Mutations in a nanobody designed against a Clostridia nuclease

The target was a nuclease from Clostridia: MKDIPLESNIQKDILKYLKSRNDCWFFKAHSGSSYSSKGTPDIIGHYRGLFVGFEVKRPKVGVLSDLQANTIRKINTTGGRAYIVTSVEEVKEILENVG

The starting nanobody, numbered sequentially, was: QVQLVESGGGLVQAGASLRLSCAASGSIDSGLIYRMGWYRQAPGKQRELVAAIKGSTGSTNYADSVKGRFTISRDRAKNMVYLQMNSLKPEDTAVYYCNFLWWTTSGLEESWGQGTQVTVSS

Predicted complex (target, then binder):
Amino acid sequence: MKDIPLESNIQKDILKYLKSRNDCWFFKAHSGSSYSSKGTPDIIGHYRGLFVGFEVKRPKVGVLSDLQANTIRKINTTGGRAYIVTSVEEVKEILENVG
Amino acid sequence: QVQLVESGGGLVQAGASLRLSCAASGSIDSGLIYRMGWYRQAPGKQRELVAAIKGSTGSTNYADSVKGRFTISRDRAKNMVYLQMNSLKPEDTAVYYCNFLWWTTSGLEESWGQGTQVTVSS
Repeated sequence: MKDIPLESNIQKDILKYLKSRNDCWFFKAHSGSSYSSKGTPDIIGHYRGLFVGFEVKRPKVGVLSDLQANTIRKINTTGGRAYIVTSVEEVKEILENVG
Repeated sequence: QVQLVESGGGLVQAGASLRLSCAASGSIDSGLIYRMGWYRQAPGKQRELVAAIKGSTGSTNYADSVKGRFTISRDRAKNMVYLQMNSLKPEDTAVYYCNFLWWTTSGLEESWGQGTQVTVSS
């Protein structure tokens, strides 16, 4: 049994969960677009009107780029919420506690 | 480098309360903290987890021996973590250590505090 899922599989699970809810709208931010901001979290959208970004990392082996860290800081200091998550369970817990 | 400083330890009688605090210093963004926690080590014993709180979710986890008596909490803006210890027992006597895990370019990095002594007399 694999102990460490691929990041893309974690992202798919998170998006499936978010699409099952009626109080949010999220999409996968495309990497490599000339218009995308570098360091943008993998999944962005809103939860009940609050801007939320989820940066997805594989548990144990994930690493964070400087661009990702800076973007997370900027979102969190300007009224949004950006989170680093390793599973859909963490996303569920976050949405229960977003205030 | 992130440095952790614990405070709030001391000598108390059984049944009393203490509140431990841990401050993180250095250039760590609160959004990068994965987990904050408290461990303890009694003389002659191995260090054991007491309580942890996840940075992003706020979800908590407690050792069975402290459930219902201890409460972990945090101040995200100040990178502080607290342990409220109620109904203290002599078996809670230990050095209590603060522990942070945070995301870096090298993965999750771990830091430990120097520890604060808690002594509970019967």

All structures and effects described here were computed, and none was measured experimentally.

The first step combined Asp29Met and Leu32Phe in the nanobody's CDR1 loop with Thr105Tyr in CDR3. The starting design, the initial baseline, could not be placed reliably on the target, so its contacts were unknown. In the model, the mutations appeared to impair binding, and no dependable pose emerged to explain why.

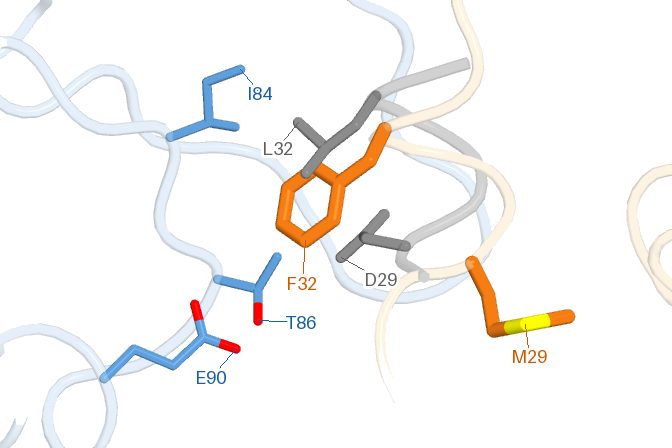
Leu32Phe and Asp29Met near target Ile84, Thr86 and Glu90 (blue), with the old binder overlaid on the new pose, old side chains gray and new ones orange. Here and below, any dashes link polar atoms that lie close in one sampled model; a bond that most other predictions lack is treated as absent in the text.

The next step paired Gly31Ala with Leu32Tyr in CDR1. This variant was expected to bind more weakly than the baseline, and its placement remained uncertain.

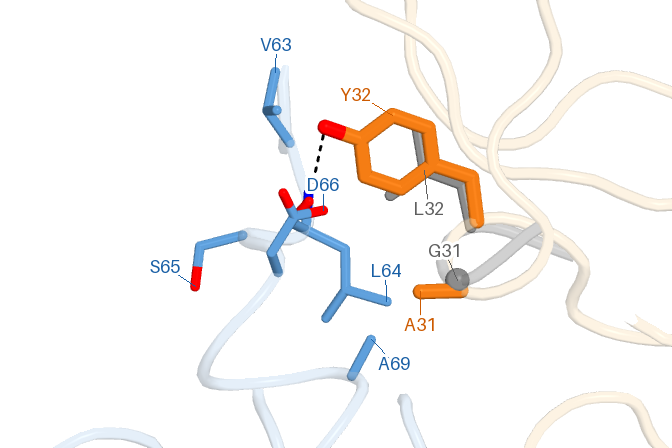
Gly31Ala and Leu32Tyr near target Leu64, Asp66 and Ala69, with the old binder overlaid.

Ser59Ile replaced a small polar CDR2 residue with a branched hydrophobic one. Predicted affinity stayed about the same, the pose was still unresolved, and the mutation was not kept.

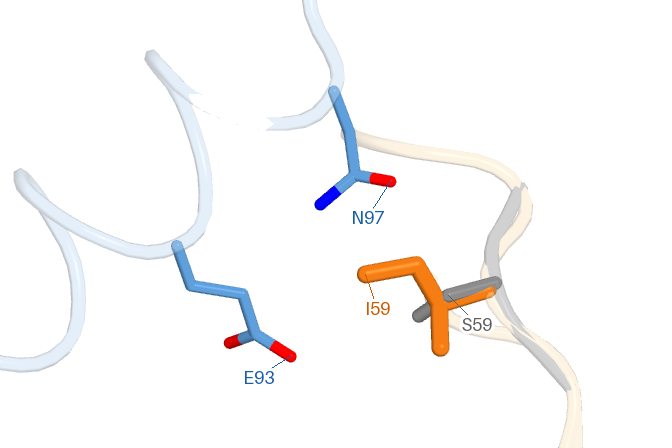
Ser59Ile near target Glu93 and Asn97, with the old binder overlaid.

Gly31Leu added bulk to CDR1 while Leu108Lys put a positive charge in CDR3. According to the prediction, the variant bound worse than the baseline. No contacts could be assigned.

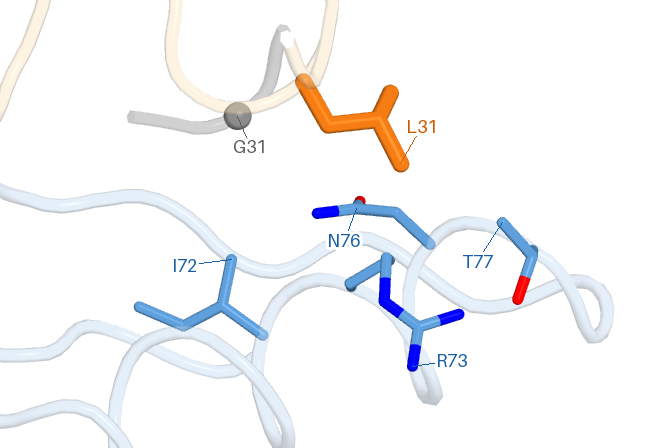
Gly31Leu beside target Ile72, Arg73, Asn76 and Thr77.

Thr105Leu exchanged a hydroxyl-bearing CDR3 side chain for a larger hydrocarbon. As modeled, it weakened binding. A preference for polarity here was one possible reading, though there was no reliable pose to support it.

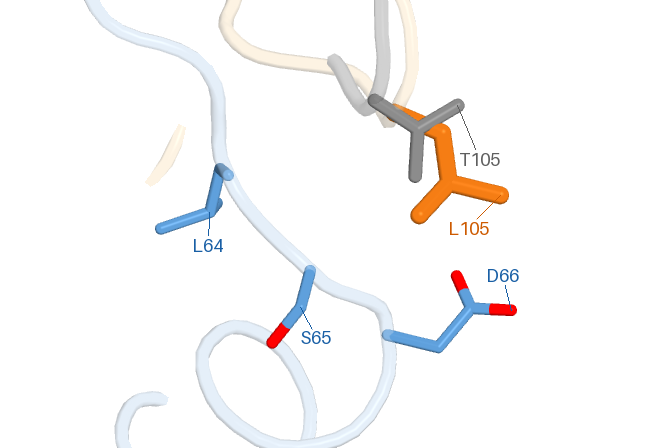
Thr105Leu beside target Leu64, Ser65 and Asp66.

Trp103Ser, Thr104Tyr and Thr105Arg rewrote three consecutive CDR3 residues. The variant was expected to bind less tightly than the baseline, and its uncertain placement left the cause open.

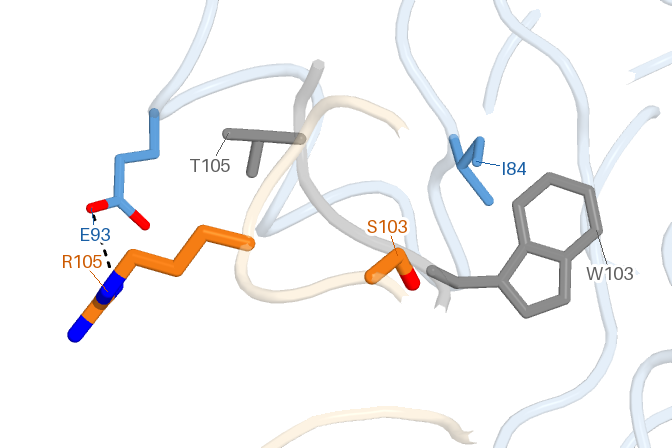
Trp103Ser and Thr105Arg near target Ile84 and Glu93, with the old binder overlaid.

Leu32Phe and Ser56Arg introduced an aromatic ring in CDR1 and a long cationic side chain in CDR2. Predicted affinity went down, again without interpretable contacts.

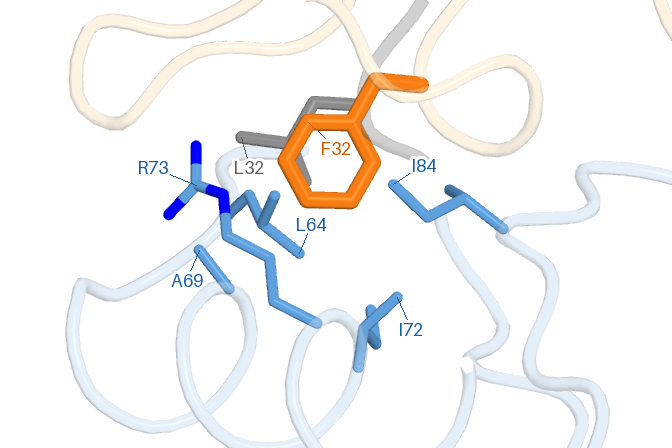
Leu32Phe among target Leu64, Ala69, Ile72 and Ile84.

Thr105Asn exchanged the CDR3 threonine for a short amide. According to the prediction, the variant bound far better, and it became the baseline. The nanobody now had a defined pose, in which Asn105 made a backbone-to-backbone hydrogen bond with target Leu64 and a hydrogen bond to target Asp66. The amide probably offered that acidic residue a donor with suitable reach, whereas threonine was shorter and leucine had no side-chain donor.

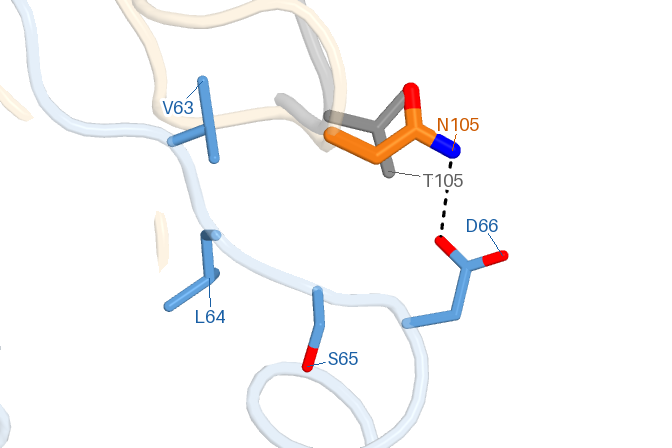
Thr105Asn beside target Val63, Leu64, Ser65 and Asp66.

Tyr34Lys in CDR1 was then paired with Ser56Asn in CDR2. Tyr34 had only grazed target Glu90, and Ser56 had hydrogen-bonded to the backbone of target Ile84. The pair appeared to enhance modeled binding and was carried forward. Lys34 formed a salt bridge with Glu90, while Asn56 kept the hydrogen bond and also packed against target Tyr83 and Ile94. Nearby, binder Lys54 gained a salt bridge with target Glu93, and binder Thr57 lost its contact with Glu90. Charge pairing with this acidic helix or fuller packing could have contributed.

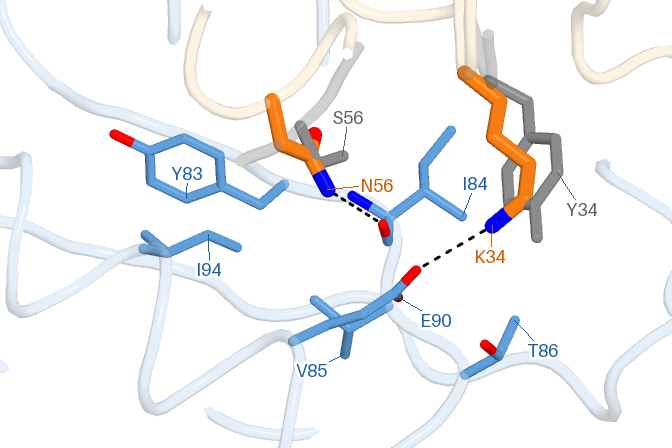
Tyr34Lys and Ser56Asn with target Tyr83, Ile84, Glu90 and Ile94.

The following step combined Gly31Tyr, Ser59Asn and Trp102Ile. Gly31 had lightly touched target Ile72, Asn76 and Ile84, Ser59 had hydrogen-bonded to target Glu93, and Trp102 in CDR3 had made no lasting contact. The variant was expected to bind more tightly and became the baseline. Tyr31 lay against target Asn76 and Thr77, Asn59 lost the hydrogen bond and merely brushed target Asn97, and Ile102 still had no regular partner. The ring's packing on the helix was a plausible source of the gain, but it was not tested separately.

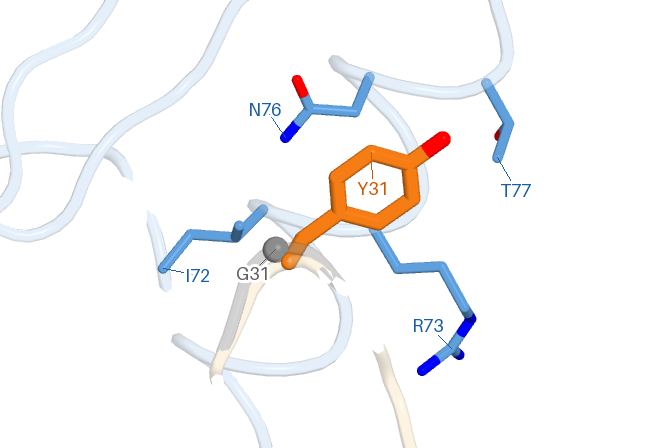
Gly31Tyr beside target Ile72, Arg73, Asn76 and Thr77.

Lys34Ser shortened the residue that formed the salt bridge with target Glu90. Predicted affinity was essentially unchanged, and the baseline retained lysine. Ser34 made no persistent contact, so the bridge seemed dispensable, perhaps because water competes well for exposed charges. The earlier gain therefore more likely came from Asn56 or from removing Tyr34.

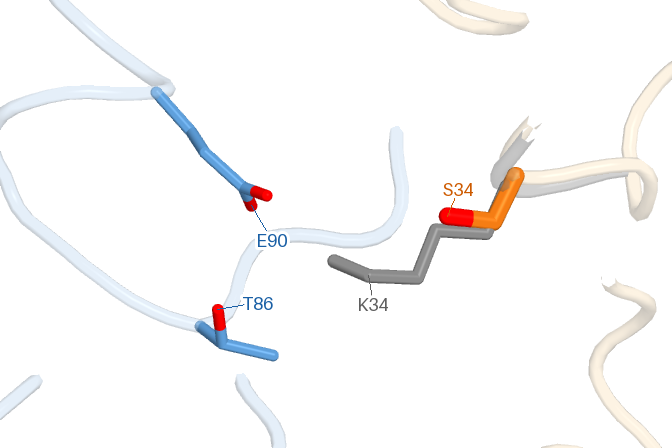
Lys34Ser near target Thr86 and Glu90.

Leu32Val and Trp103Val reduced two hydrophobic side chains. Leu32 had rested on target Leu64, Ala69 and Ile72, and Trp103 on target Lys57, Gly62, Leu64, Ile84 and Thr86. According to the prediction, the variant bound far worse than the baseline, and it could no longer be placed reliably. The valines were probably too small to cover the surface around target Leu64, although their effects could not be separated.

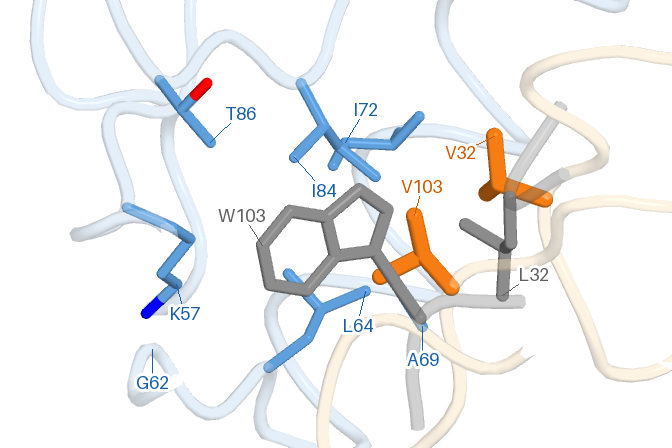
Leu32Val and Trp103Val among target Lys57, Leu64, Ile72 and Ile84.

Tyr31Leu, Asn105Phe and Leu108His were modeled together. Tyr31 had contacted target Asn76 and Thr77, Asn105 had hydrogen-bonded to target Leu64 and Asp66, and Leu108 had skimmed target Lys60 and Gly62. The combination appeared to impair computed binding severely, leaving no dependable pose. Phenylalanine's inability to donate a side-chain hydrogen bond to Asp66 was a likely factor, but either accompanying mutation could have mattered.

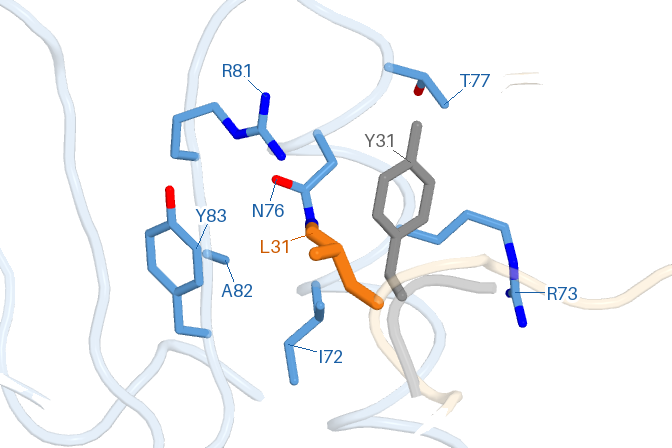
Tyr31Leu near target Ile72, Asn76, Thr77 and Tyr83.

Lys54Arg and Thr57Leu altered CDR2, where Lys54 had paired with target Glu93 and Thr57 had packed against target Glu93, Ile94 and Asn97. The variant was expected to bind much more weakly than the baseline. Both new residues kept the same partners, salt bridge included, so the contacts did not explain the loss.

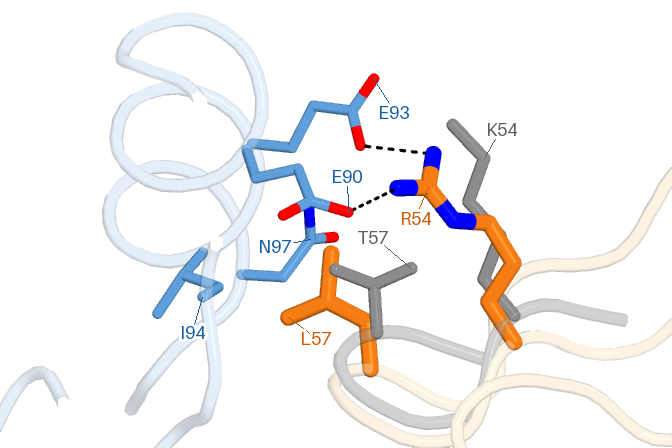
Lys54Arg and Thr57Leu beside target Glu90, Glu93, Ile94 and Asn97.

Trp103Asn replaced only the ring that spanned target Lys57, Gly62, Leu64, Ile84 and Thr86. Predicted affinity fell. Asn103 reached Ile84 alone, suggesting that this site needed a broad side chain, in keeping with the variant that carried valine there.

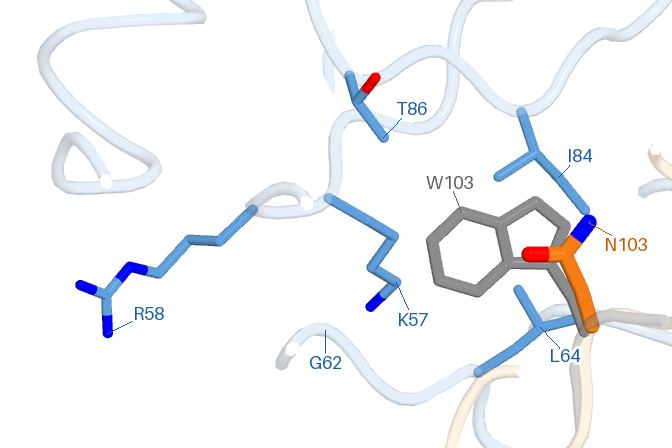
Trp103Asn among target Lys57, Gly62, Leu64, Ile84 and Thr86.

Tyr31Ile and Asn59Pro changed the tyrosine lying on target Asn76 and Thr77 and the asparagine brushing target Asn97. According to the prediction, this variant bound far worse than the baseline. Ile31 packed against target Ile72 and Asn76 but missed Thr77, Pro59 still grazed Asn97, and binder Thr57 lost its contact with target Glu93. Loss of the ring, distortion of CDR2 by proline, or both may have been responsible.

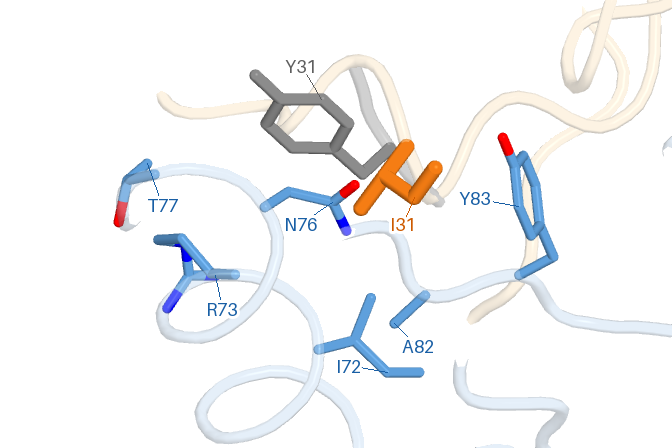
Tyr31Ile near target Ile72, Arg73, Asn76 and Thr77.

Asp29Glu, Asn56Asp and Ser106Asp changed one residue in each loop. Asp29 had packed and formed a salt bridge with target Arg73, Asn56 had engaged target Tyr83, Ile94 and the Ile84 backbone, and Ser106 had scarcely reached target Val63. In the model, the mutations greatly impaired binding. Glu29 only brushed Arg73, Asp56 kept its packing but lost the hydrogen bond, and Asp106 remained peripheral. Binder Leu32 also lost its packing against target Leu64 and Ala69. Unlike serine and asparagine, charged aspartate has no side-chain donor for a backbone carbonyl, which may have compounded the loss of the salt bridge.

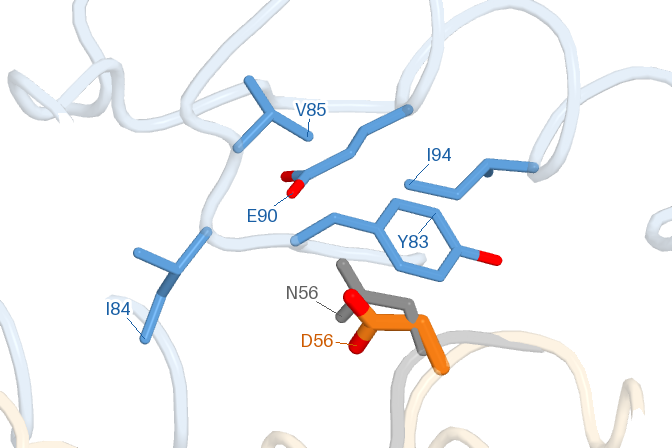
Asn56Asp among target Tyr83, Ile84, Glu90 and Ile94.

Thr104Ser and Leu108Phe altered CDR3, where Thr104 had shared a backbone hydrogen bond with target Leu64 and Leu108 had lightly touched target Lys60 and Gly62. The variant was expected to bind more weakly than the baseline. Ser104 preserved the bond and Phe108 packed against Lys60, so the contacts gave no clear reason.

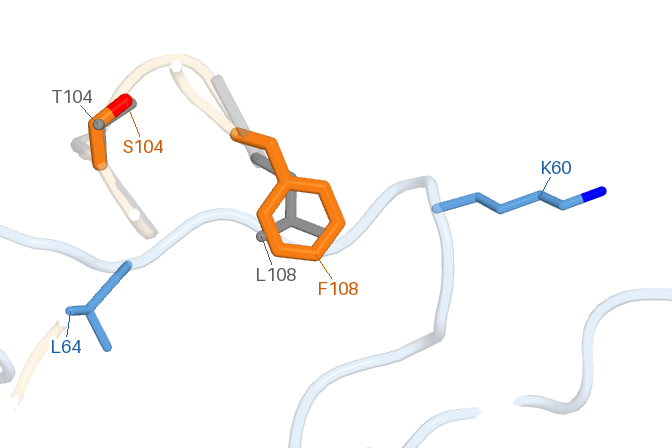
Thr104Ser and Leu108Phe with target Lys60 and Leu64.

The best design overall carried Gly31Tyr, Tyr34Lys, Ser56Asn, Ser59Asn, Trp102Ile and Thr105Asn. It had a confidently modeled interface and was predicted to bind far better than the starting nanobody.

Its sequence was: QVQLVESGGGLVQAGASLRLSCAASGSIDSYLIKRMGWYRQAPGKQRELVAAIKGNTGNTNYADSVKGRFTISRDRAKNMVYLQMNSLKPEDTAVYYCNFLIWTNSGLEESWGQGTQVTVSS

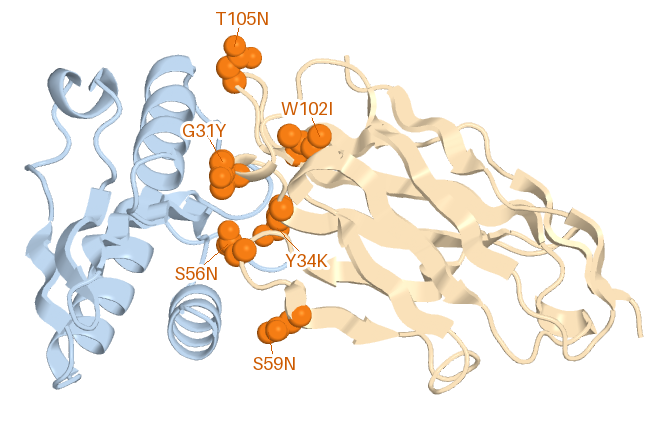
The final complex, with the target pale blue, the binder pale orange and side chains that differ from the start as orange spheres.

The predictions favored a binder that covered the surface around target Leu64 and Ile84 with large hydrophobic side chains, here Leu32 and Trp103, and flanked them with hydrogen bonds. The clearest preference was for a short amide at binder position 105, facing target Asp66, with the backbones of Thr104 and Asn105 bonded to target Leu64. Evidence from combined mutations also favored a neutral donor at binder position 56 for the target Ile84 backbone, tyrosine at 31 against target Asn76 and Thr77, aspartate at 29 opposite target Arg73, and Lys54 and Thr57 along the helix bearing target Glu93. The salt bridge from binder position 34 appeared optional.

The predictions disfavored shrinking binder Trp103 or placing hydrophobic or bulky residues at 105. Variants containing valine at 32, aliphatic residues at 31, aspartate at 56 or proline at 59 also fared poorly, although none of these was isolated. Even keeping the same partners did not ensure predicted affinity, as enlarging binder positions 54 and 57 together showed.